# Side-chain changes in a minibinder against a bacterial monooxygenase

Target, a bacterial monooxygenase: MSSHPAHLTVIARFKARPGKEAIVRRELTALVAPTRAEKGCLNYDLHVSTDDPAAFLFHENWESEADLERHLQSAHVQAWRERSCELLAEPGEITRWWQTG

Starting binder, 82 residues: SLRQARAIRRAEKEFNTIFRKLQYYRRLTDAEVERLAQLAVFLARESPDRRWYRKVGEQIMRLLSGRQRRIFGRRWGRFVRE

Predicted structure:
Amino acid sequence: MSSHPAHLTVIARFKARPGKEAIVRRELTALVAPTRAEKGCLNYDLHVSTDDPAAFLFHENWESEADLERHLQSAHVQAWRERSCELLAEPGEITRWWQTG
Amino acid sequence: SLRQARAIRRAEKEFNTIFRKLQYYRRLTDAEVERLAQLAVFLARESPDRRWYRKVGEQIMRLLSGRQRRIFGRRWGRFVRE
């Protein structure tokens, strides 16, 4: 039996303030390429809700918690966090999951 | 003032470090929770972004449970009722 992949899955949800949907989409999209280039990033995929054009979701997988921590310390994430209070209706909601299948 | 702005910036950095740990890892010591509460109240009063820090404080209340929710909520709850 092959080894179980030890992926850390992160789901990050963001809700744009009214009128900020396009700006938030642009800012979140700007995170994609730099994040996908990081060591340990297995995927980093931006989604918009089918029901709410202000609701965005990242589906992410990381090789380890250390890789996620490095990502959270990166300049591109820090720059986003500094701008987010002006753009989001509420703080981002982050959940972590172990992949079991 | 420059001194106040510097104090706010310092508090924001410390607050965000602790809050990120809670947000991503859900694991804080009781001392970190008490410090988070102190910083949340300070920022919700003094920061130019105080409405944001009010929302963050409410999210922290939802993220914490048990004893730690009570620790944070004692100080945060008093502030909210003011």

The site on the target has two neighbouring parts. Binder helix 1 and the loop after it meet the target's helical residues E69, L72 and R81 and a strand carrying I94 and R96. Binder helix 3 lies against target C85 and the loop from L88 to G92.

All structures and outcomes here are computed rather than measured, with each effect drawn from a comparison of modelled interfaces. Each variant is made from the baseline, the best design up to that point, and compared with it.

1. What does V56M do in binder helix 3? Prediction: the variant binds much more weakly. V56 rests against target P91, whereas with methionine the binder has no reliable placement. A longer side chain may not fit so close to the proline ring. The baseline keeps valine.

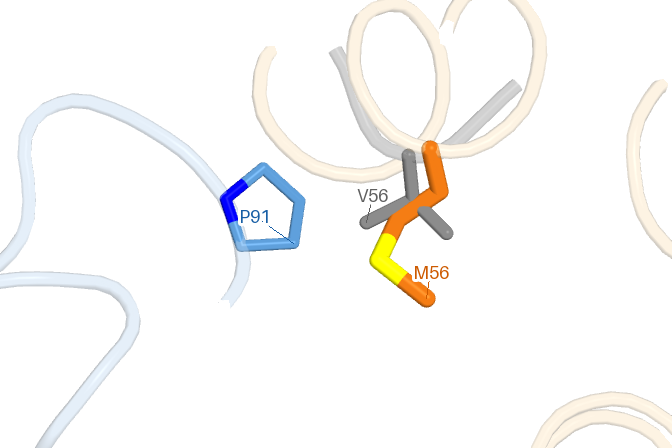
V56M near target P91, with the old side chain in gray, the new one in orange and the target's residues in blue. Only one of the repeated predictions is pictured each time, with dashes for its possible hydrogen bonds; the text goes by what most predictions agree on, which may be fewer bonds.

2. How does K55M, also in helix 3, affect binding? Prediction: it binds far more weakly, and lysine stays. K55 donates a hydrogen bond to the backbone of target A89. Methionine has a similar reach but lacks the amino group needed for that bond. This could explain the loss, though the new complex is too uncertain to inspect.

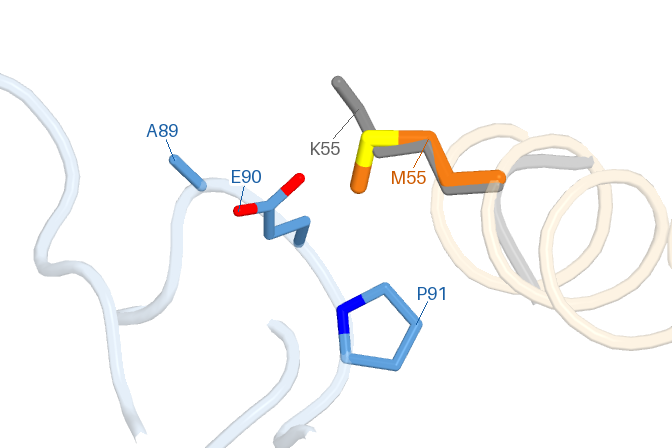
K55M laid onto the baseline's pose, beside target A89, E90 and P91.

3. What happens when F19L in helix 1 is paired with D49E in the loop before helix 3? Prediction: the pair binds more weakly and is not kept. In the baseline, binder F19 only grazes target R81, and binder D49 only grazes target C85. The variant gives no dependable arrangement, so the contacts offer little explanation, and neither change can be blamed alone.

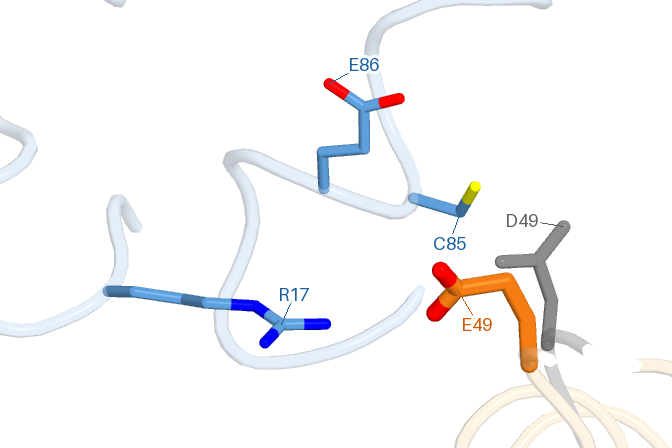
D49E with target R17, C85 and E86.

4. What follows from R20A in helix 1? Prediction: the design binds more tightly. R20 forms a salt bridge with target E69 and leans on L72, while alanine just brushes target R81. Nearby, binder Y25 leaves its packing against target R96, settles against E69 and shifts its hydrogen bond to that residue's backbone. Removing a bulky, charged group may let the helix seat better. R20A joins the baseline.

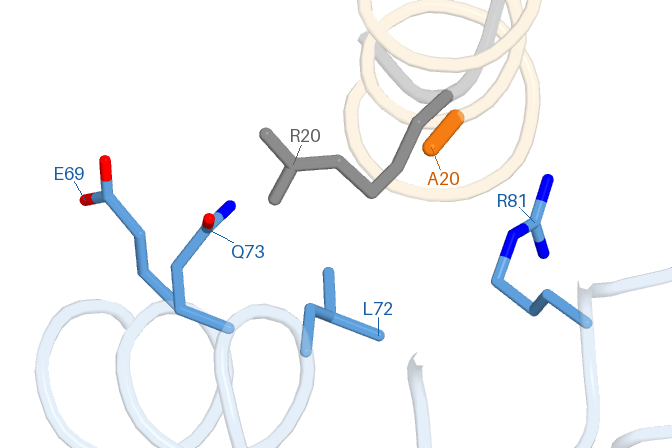
R20A among target E69, L72, Q73 and R81.

5. How does A20D fare at the same position? Prediction: it binds more weakly than the alanine baseline. Aspartate turns a faint contact with target R81 into a salt bridge, and binder N16 also meets that arginine. However, binder Q23 loses its hydrogen bond to it. The new charge pair may compete with an existing interaction while being costly to strip of water. A20 stays.

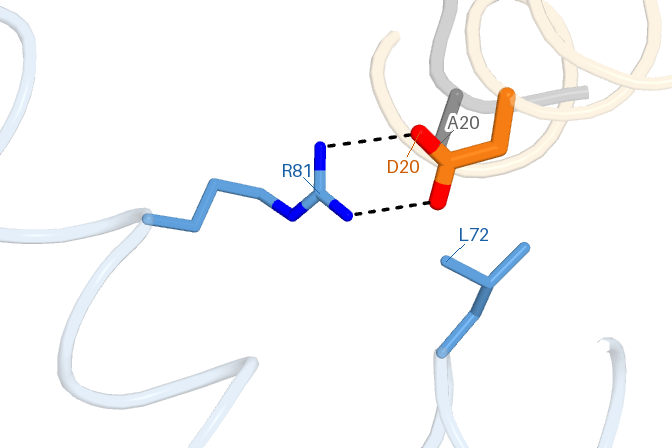
A20D beside target L72 and R81.

6. What is the effect of D49L in the loop before helix 3? Prediction: this variant binds more tightly. Aspartate hardly reaches target C85, but leucine lies against it, and binder Y25 gains contact with target L68. Cysteine is fairly nonpolar, so it plausibly suits a hydrocarbon neighbour better than a carboxylate. D49L is carried forward with R20A.

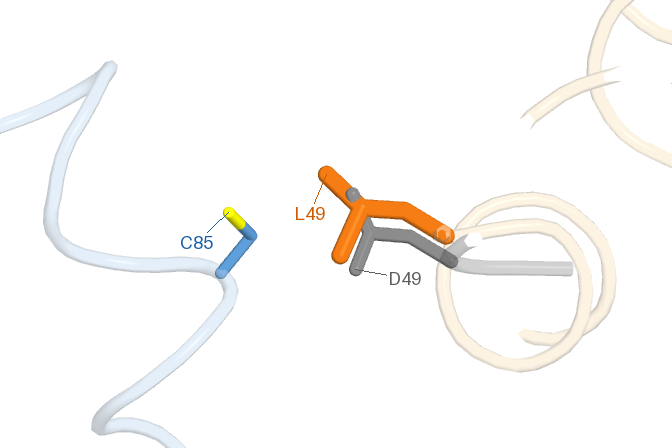
D49L next to target C85.

7. What does Y24D do near the end of helix 1? Prediction: the design binds much more weakly, so tyrosine is retained. Y24 covers target L68, L72 and I94, and its backbone hydrogen-bonds to target R96. With aspartate, no convincing bound position emerges. A short, charged side chain is probably a poor substitute for a ring on this hydrophobic patch.

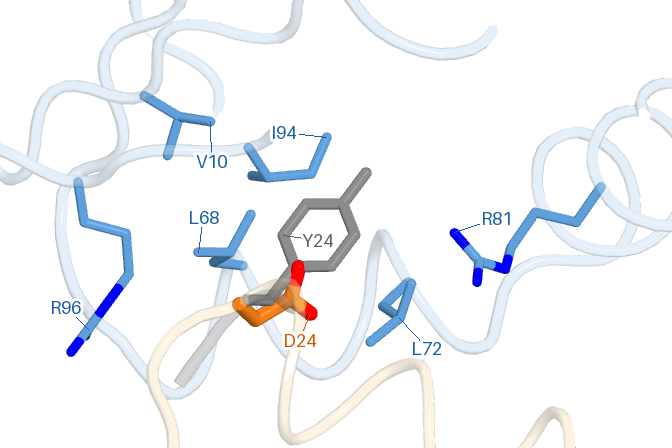
Y24D laid onto the baseline's pose, with target V10, L68, L72, R81, I94 and R96.

8. How does the loop respond to L49H? Prediction: the variant binds about as tightly as the baseline. Histidine keeps leucine's contact with target C85 and extends to E86. Elsewhere, binder Y24 reaches target V10 and binder Y25 reaches target E65, while binder A20 loses the contact it now has with target L72. Either side chain seems able to cover the cysteine. The baseline is unchanged.

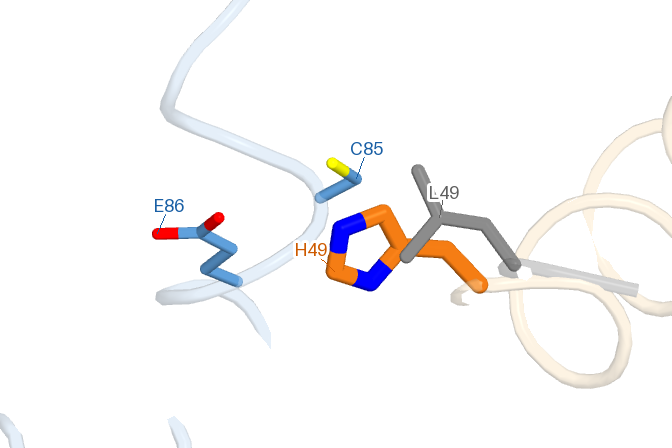
L49H beside target C85 and E86.

9. What comes of Y24W together with Y25I in helix 1? Prediction: binding is about the same, and neither is adopted. Tryptophan still covers target L68, L72 and I94 and adds R81. Isoleucine touches target E65 and E69, giving up L68, L72 and the hydrogen bond to the E69 backbone. Both positions keep their backbone bonds to target R96. Each change may be tolerated, or one may offset the other.

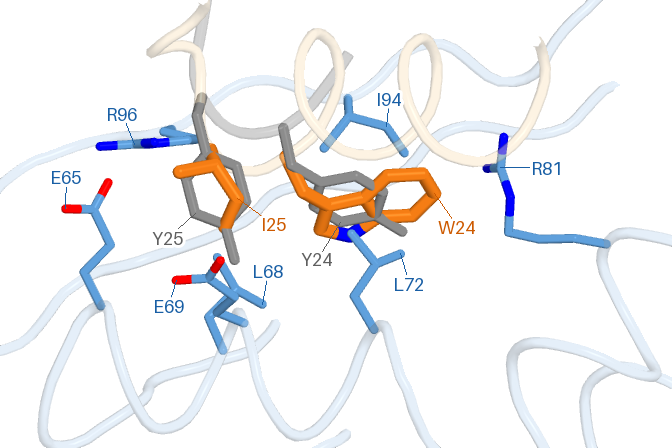
Y24W and Y25I with target E65, L68, E69, L72, R81, I94 and R96.

10. How does W52F in helix 3 compare? Prediction: binding is essentially unchanged. Phenylalanine sits against the same target residues as tryptophan, namely C85, L88, E90 and P91. Among the surrounding shifts, binder L49 reaches target E86 and binder Q59 loses its hydrogen bond to the backbone of target P91. The smaller aromatic ring appears sufficient here, but the baseline keeps W52.

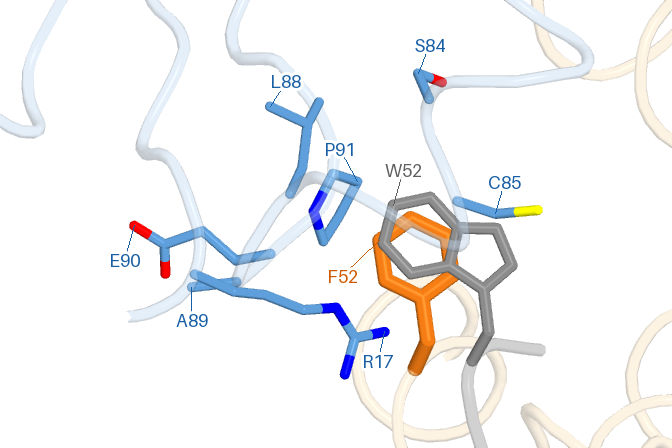
W52F with target R17, S84, C85, L88, A89, E90 and P91.

11. What does A20E do in helix 1? Prediction: it binds more weakly. Glutamate preserves alanine's contact with target L72 and adds a hydrogen bond to Q73 and a salt bridge to R81. Yet binder Y25 loses its packing against target L68 and E69. As with arginine and aspartate, the polar bonds may not repay the cost of fitting a larger, charged group here. Alanine remains.

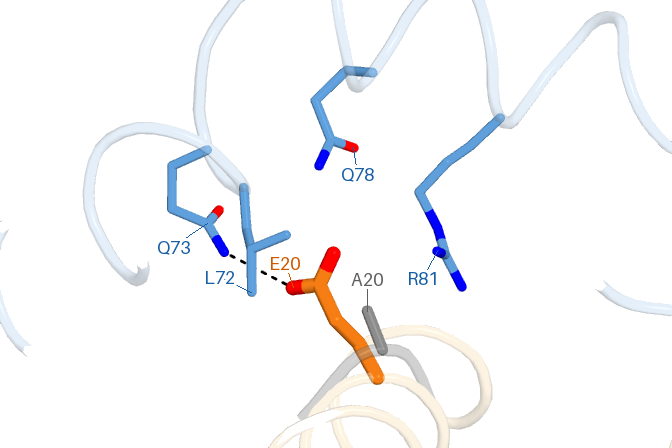
A20E among target L72, Q73, Q78 and R81.

12. What happens with V56L in helix 3? Prediction: the variant binds far more weakly and is set aside. Leucine still meets target P91, and binder K55 gains a salt bridge with target E90. However, binder F19, A20 and Y25 lose contact with target P91, L72 and L68, respectively. Taken with V56M, this suggests that extra bulk at position 56 disturbs the fit across the interface.

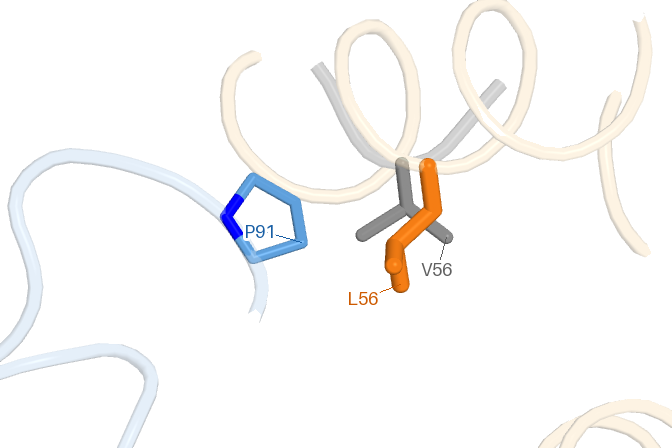
V56L next to target P91.

13. How does K55A in helix 3 fare? Prediction: it binds more weakly, leaving K55 in place. The hydrogen bond to the backbone of target A89 disappears, and alanine only skims target P91. Binder A20 also parts from target L72, and binder Y25 trades target L68 for E65. Neither alanine nor methionine supplies lysine's charged tip, a likely reason both fall short.

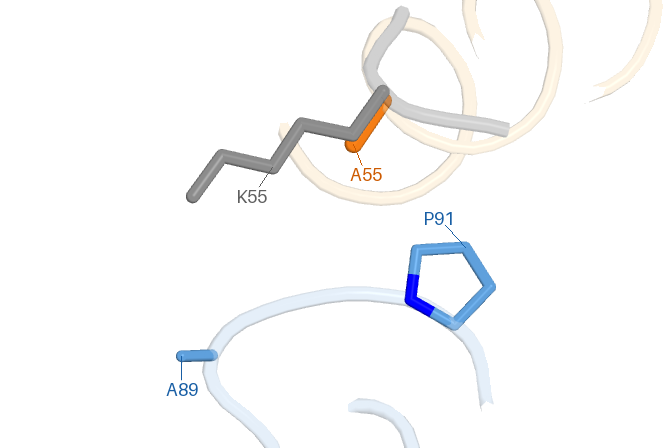
K55A beside target A89 and P91.

14. What is the effect of Y24E in helix 1? Prediction: the design binds much more weakly. Glutamate keeps contact with target L72, touches Q73, hydrogen-bonds to Q78 and pairs with R81, but abandons L68, I94 and the backbone bond to R96. Binder Q23 also loses its bond to target G92. The new polar contacts apparently cannot replace hydrophobic cover. Y24 stays.

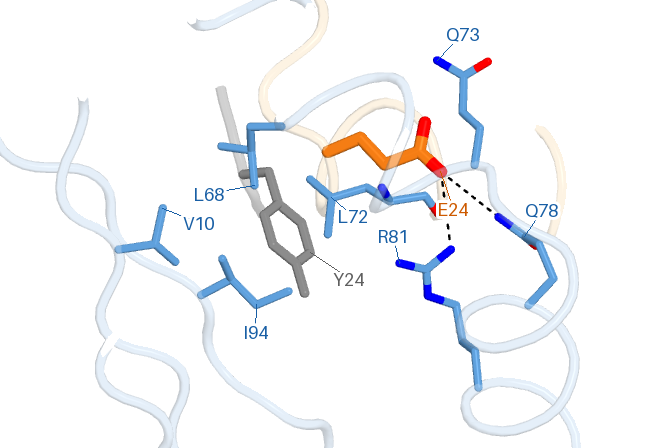
Y24E with target V10, L68, L72, Q73, Q78, R81 and I94.

15. What does Y25L do at the end of helix 1? Prediction: this variant binds more tightly. Leucine retains target L68, E69 and L72 as neighbours and adds E65, although tyrosine's hydrogen bonds to target E69 and R96 are absent from this model. Binder Y24 gains target V10, while binder A20 leaves target L72. A compact aliphatic group may fit this helical face more snugly. Y25L enters the baseline.

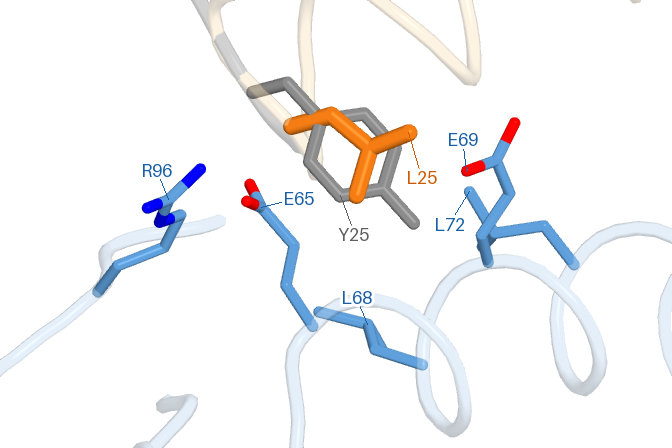
Y25L among target E65, L68, E69, L72 and R96.

16. How does Q23V in helix 1 affect binding? Prediction: it binds far more weakly, and glutamine is kept. Q23 hydrogen-bonds to target R81 and the G92 backbone while lying against I94. Valine preserves only the I94 contact, and binder F19 comes away from target P91. Glutamine's reach and polar amide seem to tie the target's helix and loop to the binder in a way valine cannot.

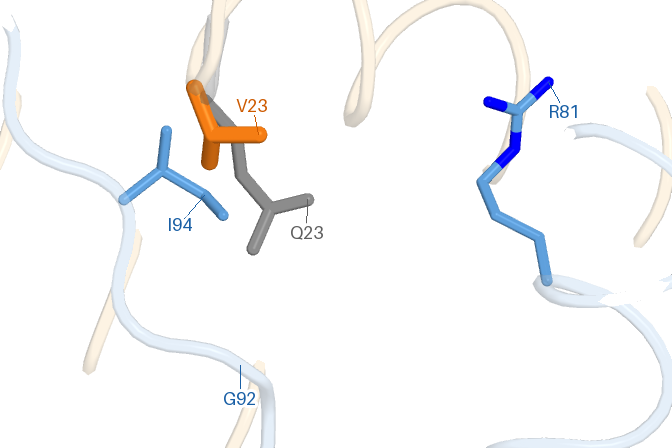
Q23V with target R81, G92 and I94.

17. What results from L49H in the loop combined with V56A in helix 3? Prediction: the pair binds more tightly, and both changes are carried forward. Histidine touches target E86 as well as C85, alanine makes only glancing contact with target P91, and binder W52 leaves target L88. L49H alone is neutral in variant 8, which hints that reduced bulk at position 56 helps. That baseline differs, however, and V56A is never tested alone.

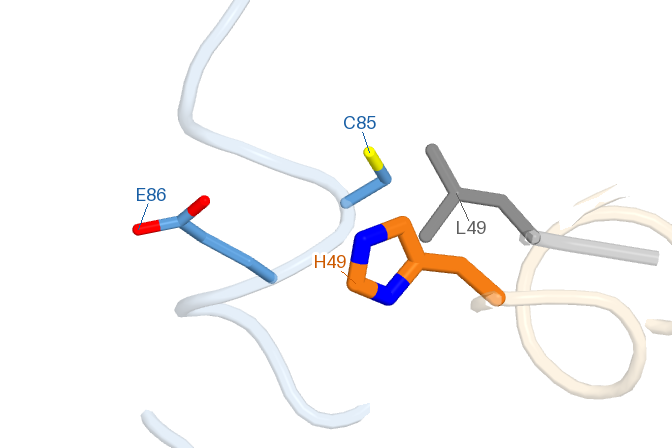
L49H, one of the paired changes, beside target C85 and E86.

18. What does R51D do in helix 3? Prediction: binding stays about level, and the baseline retains R51. Arginine has no consistent partner on the target, whereas aspartate forms a salt bridge with target R17. Binder W52 regains target L88 and hydrogen-bonds to the E90 backbone. The added contacts bring no clear benefit, perhaps because water competes for charges at the rim of the site.

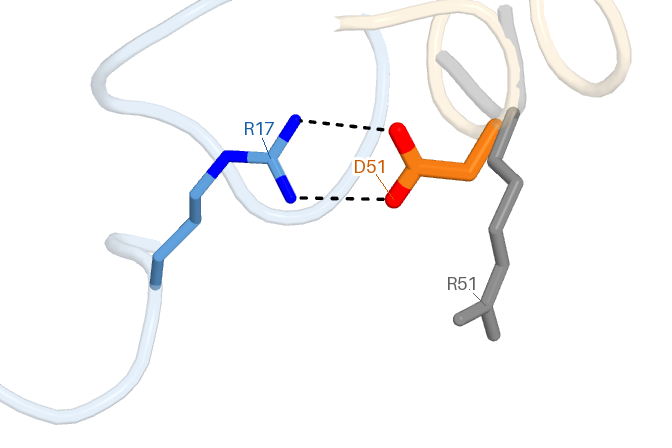
R51D near target R17.

19. How does K13Y in helix 1 compare? Prediction: the variant binds about as tightly as before and is not adopted. Lysine is only just within reach of target E82, and tyrosine is similarly marginal at target Q78 and E82. Binder Q23 loses its hydrogen bond to target R81 without an evident penalty. Position 13 probably lies too far out to contribute much.

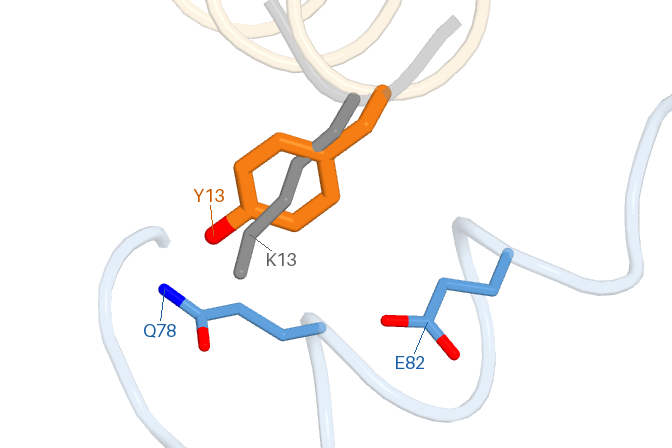
K13Y near target Q78 and E82.

The best design overall is variant 17, which carries R20A, Y25L, D49H and V56A relative to the start. It is predicted to bind much more tightly than the starting binder, and its interface is modelled with confidence.

Final sequence: SLRQARAIRRAEKEFNTIFAKLQYLRRLTDAEVERLAQLAVFLARESPHRRWYRKAGEQIMRLLSGRQRRIFGRRWGRFVRE

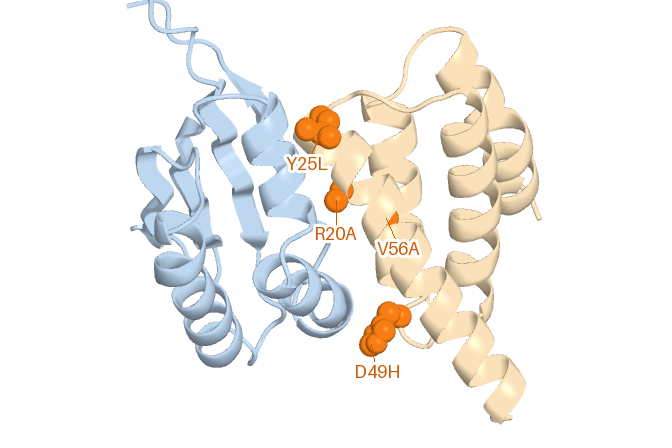
The whole final complex, with the target in pale blue, the binder in pale orange and the side chains that differ from the start as orange spheres.

What does this target want from a binder? On helix 1, the predictions favor an aromatic ring at position 24 over target V10, L68, L72 and I94, with leucine at 25 against the target helix from E65 to L72. They favor glutamine at 23, bonded to target R81 and the G92 backbone, and a small, uncharged residue at 20. In the final model, the backbones of binder residues 24 and 25 also hydrogen-bond to target R96.

Around target C85 and the loop that follows, the predictions favor leucine or histidine at binder position 49, an aromatic ring at 52 and lysine at 55 to reach the backbone of target A89. Binder position 56, facing target P91, is best kept small.

The changes to avoid, according to the predictions, are acids at binder position 24, charged residues at 20, valine at 23, nonpolar replacements at 55 and side chains larger than valine at 56. An added salt bridge is no assurance of progress, since none of the variants that gains one is predicted to bind more tightly. The modelled site favors well-fitted nonpolar surfaces supported by hydrogen bonds to the target's backbone.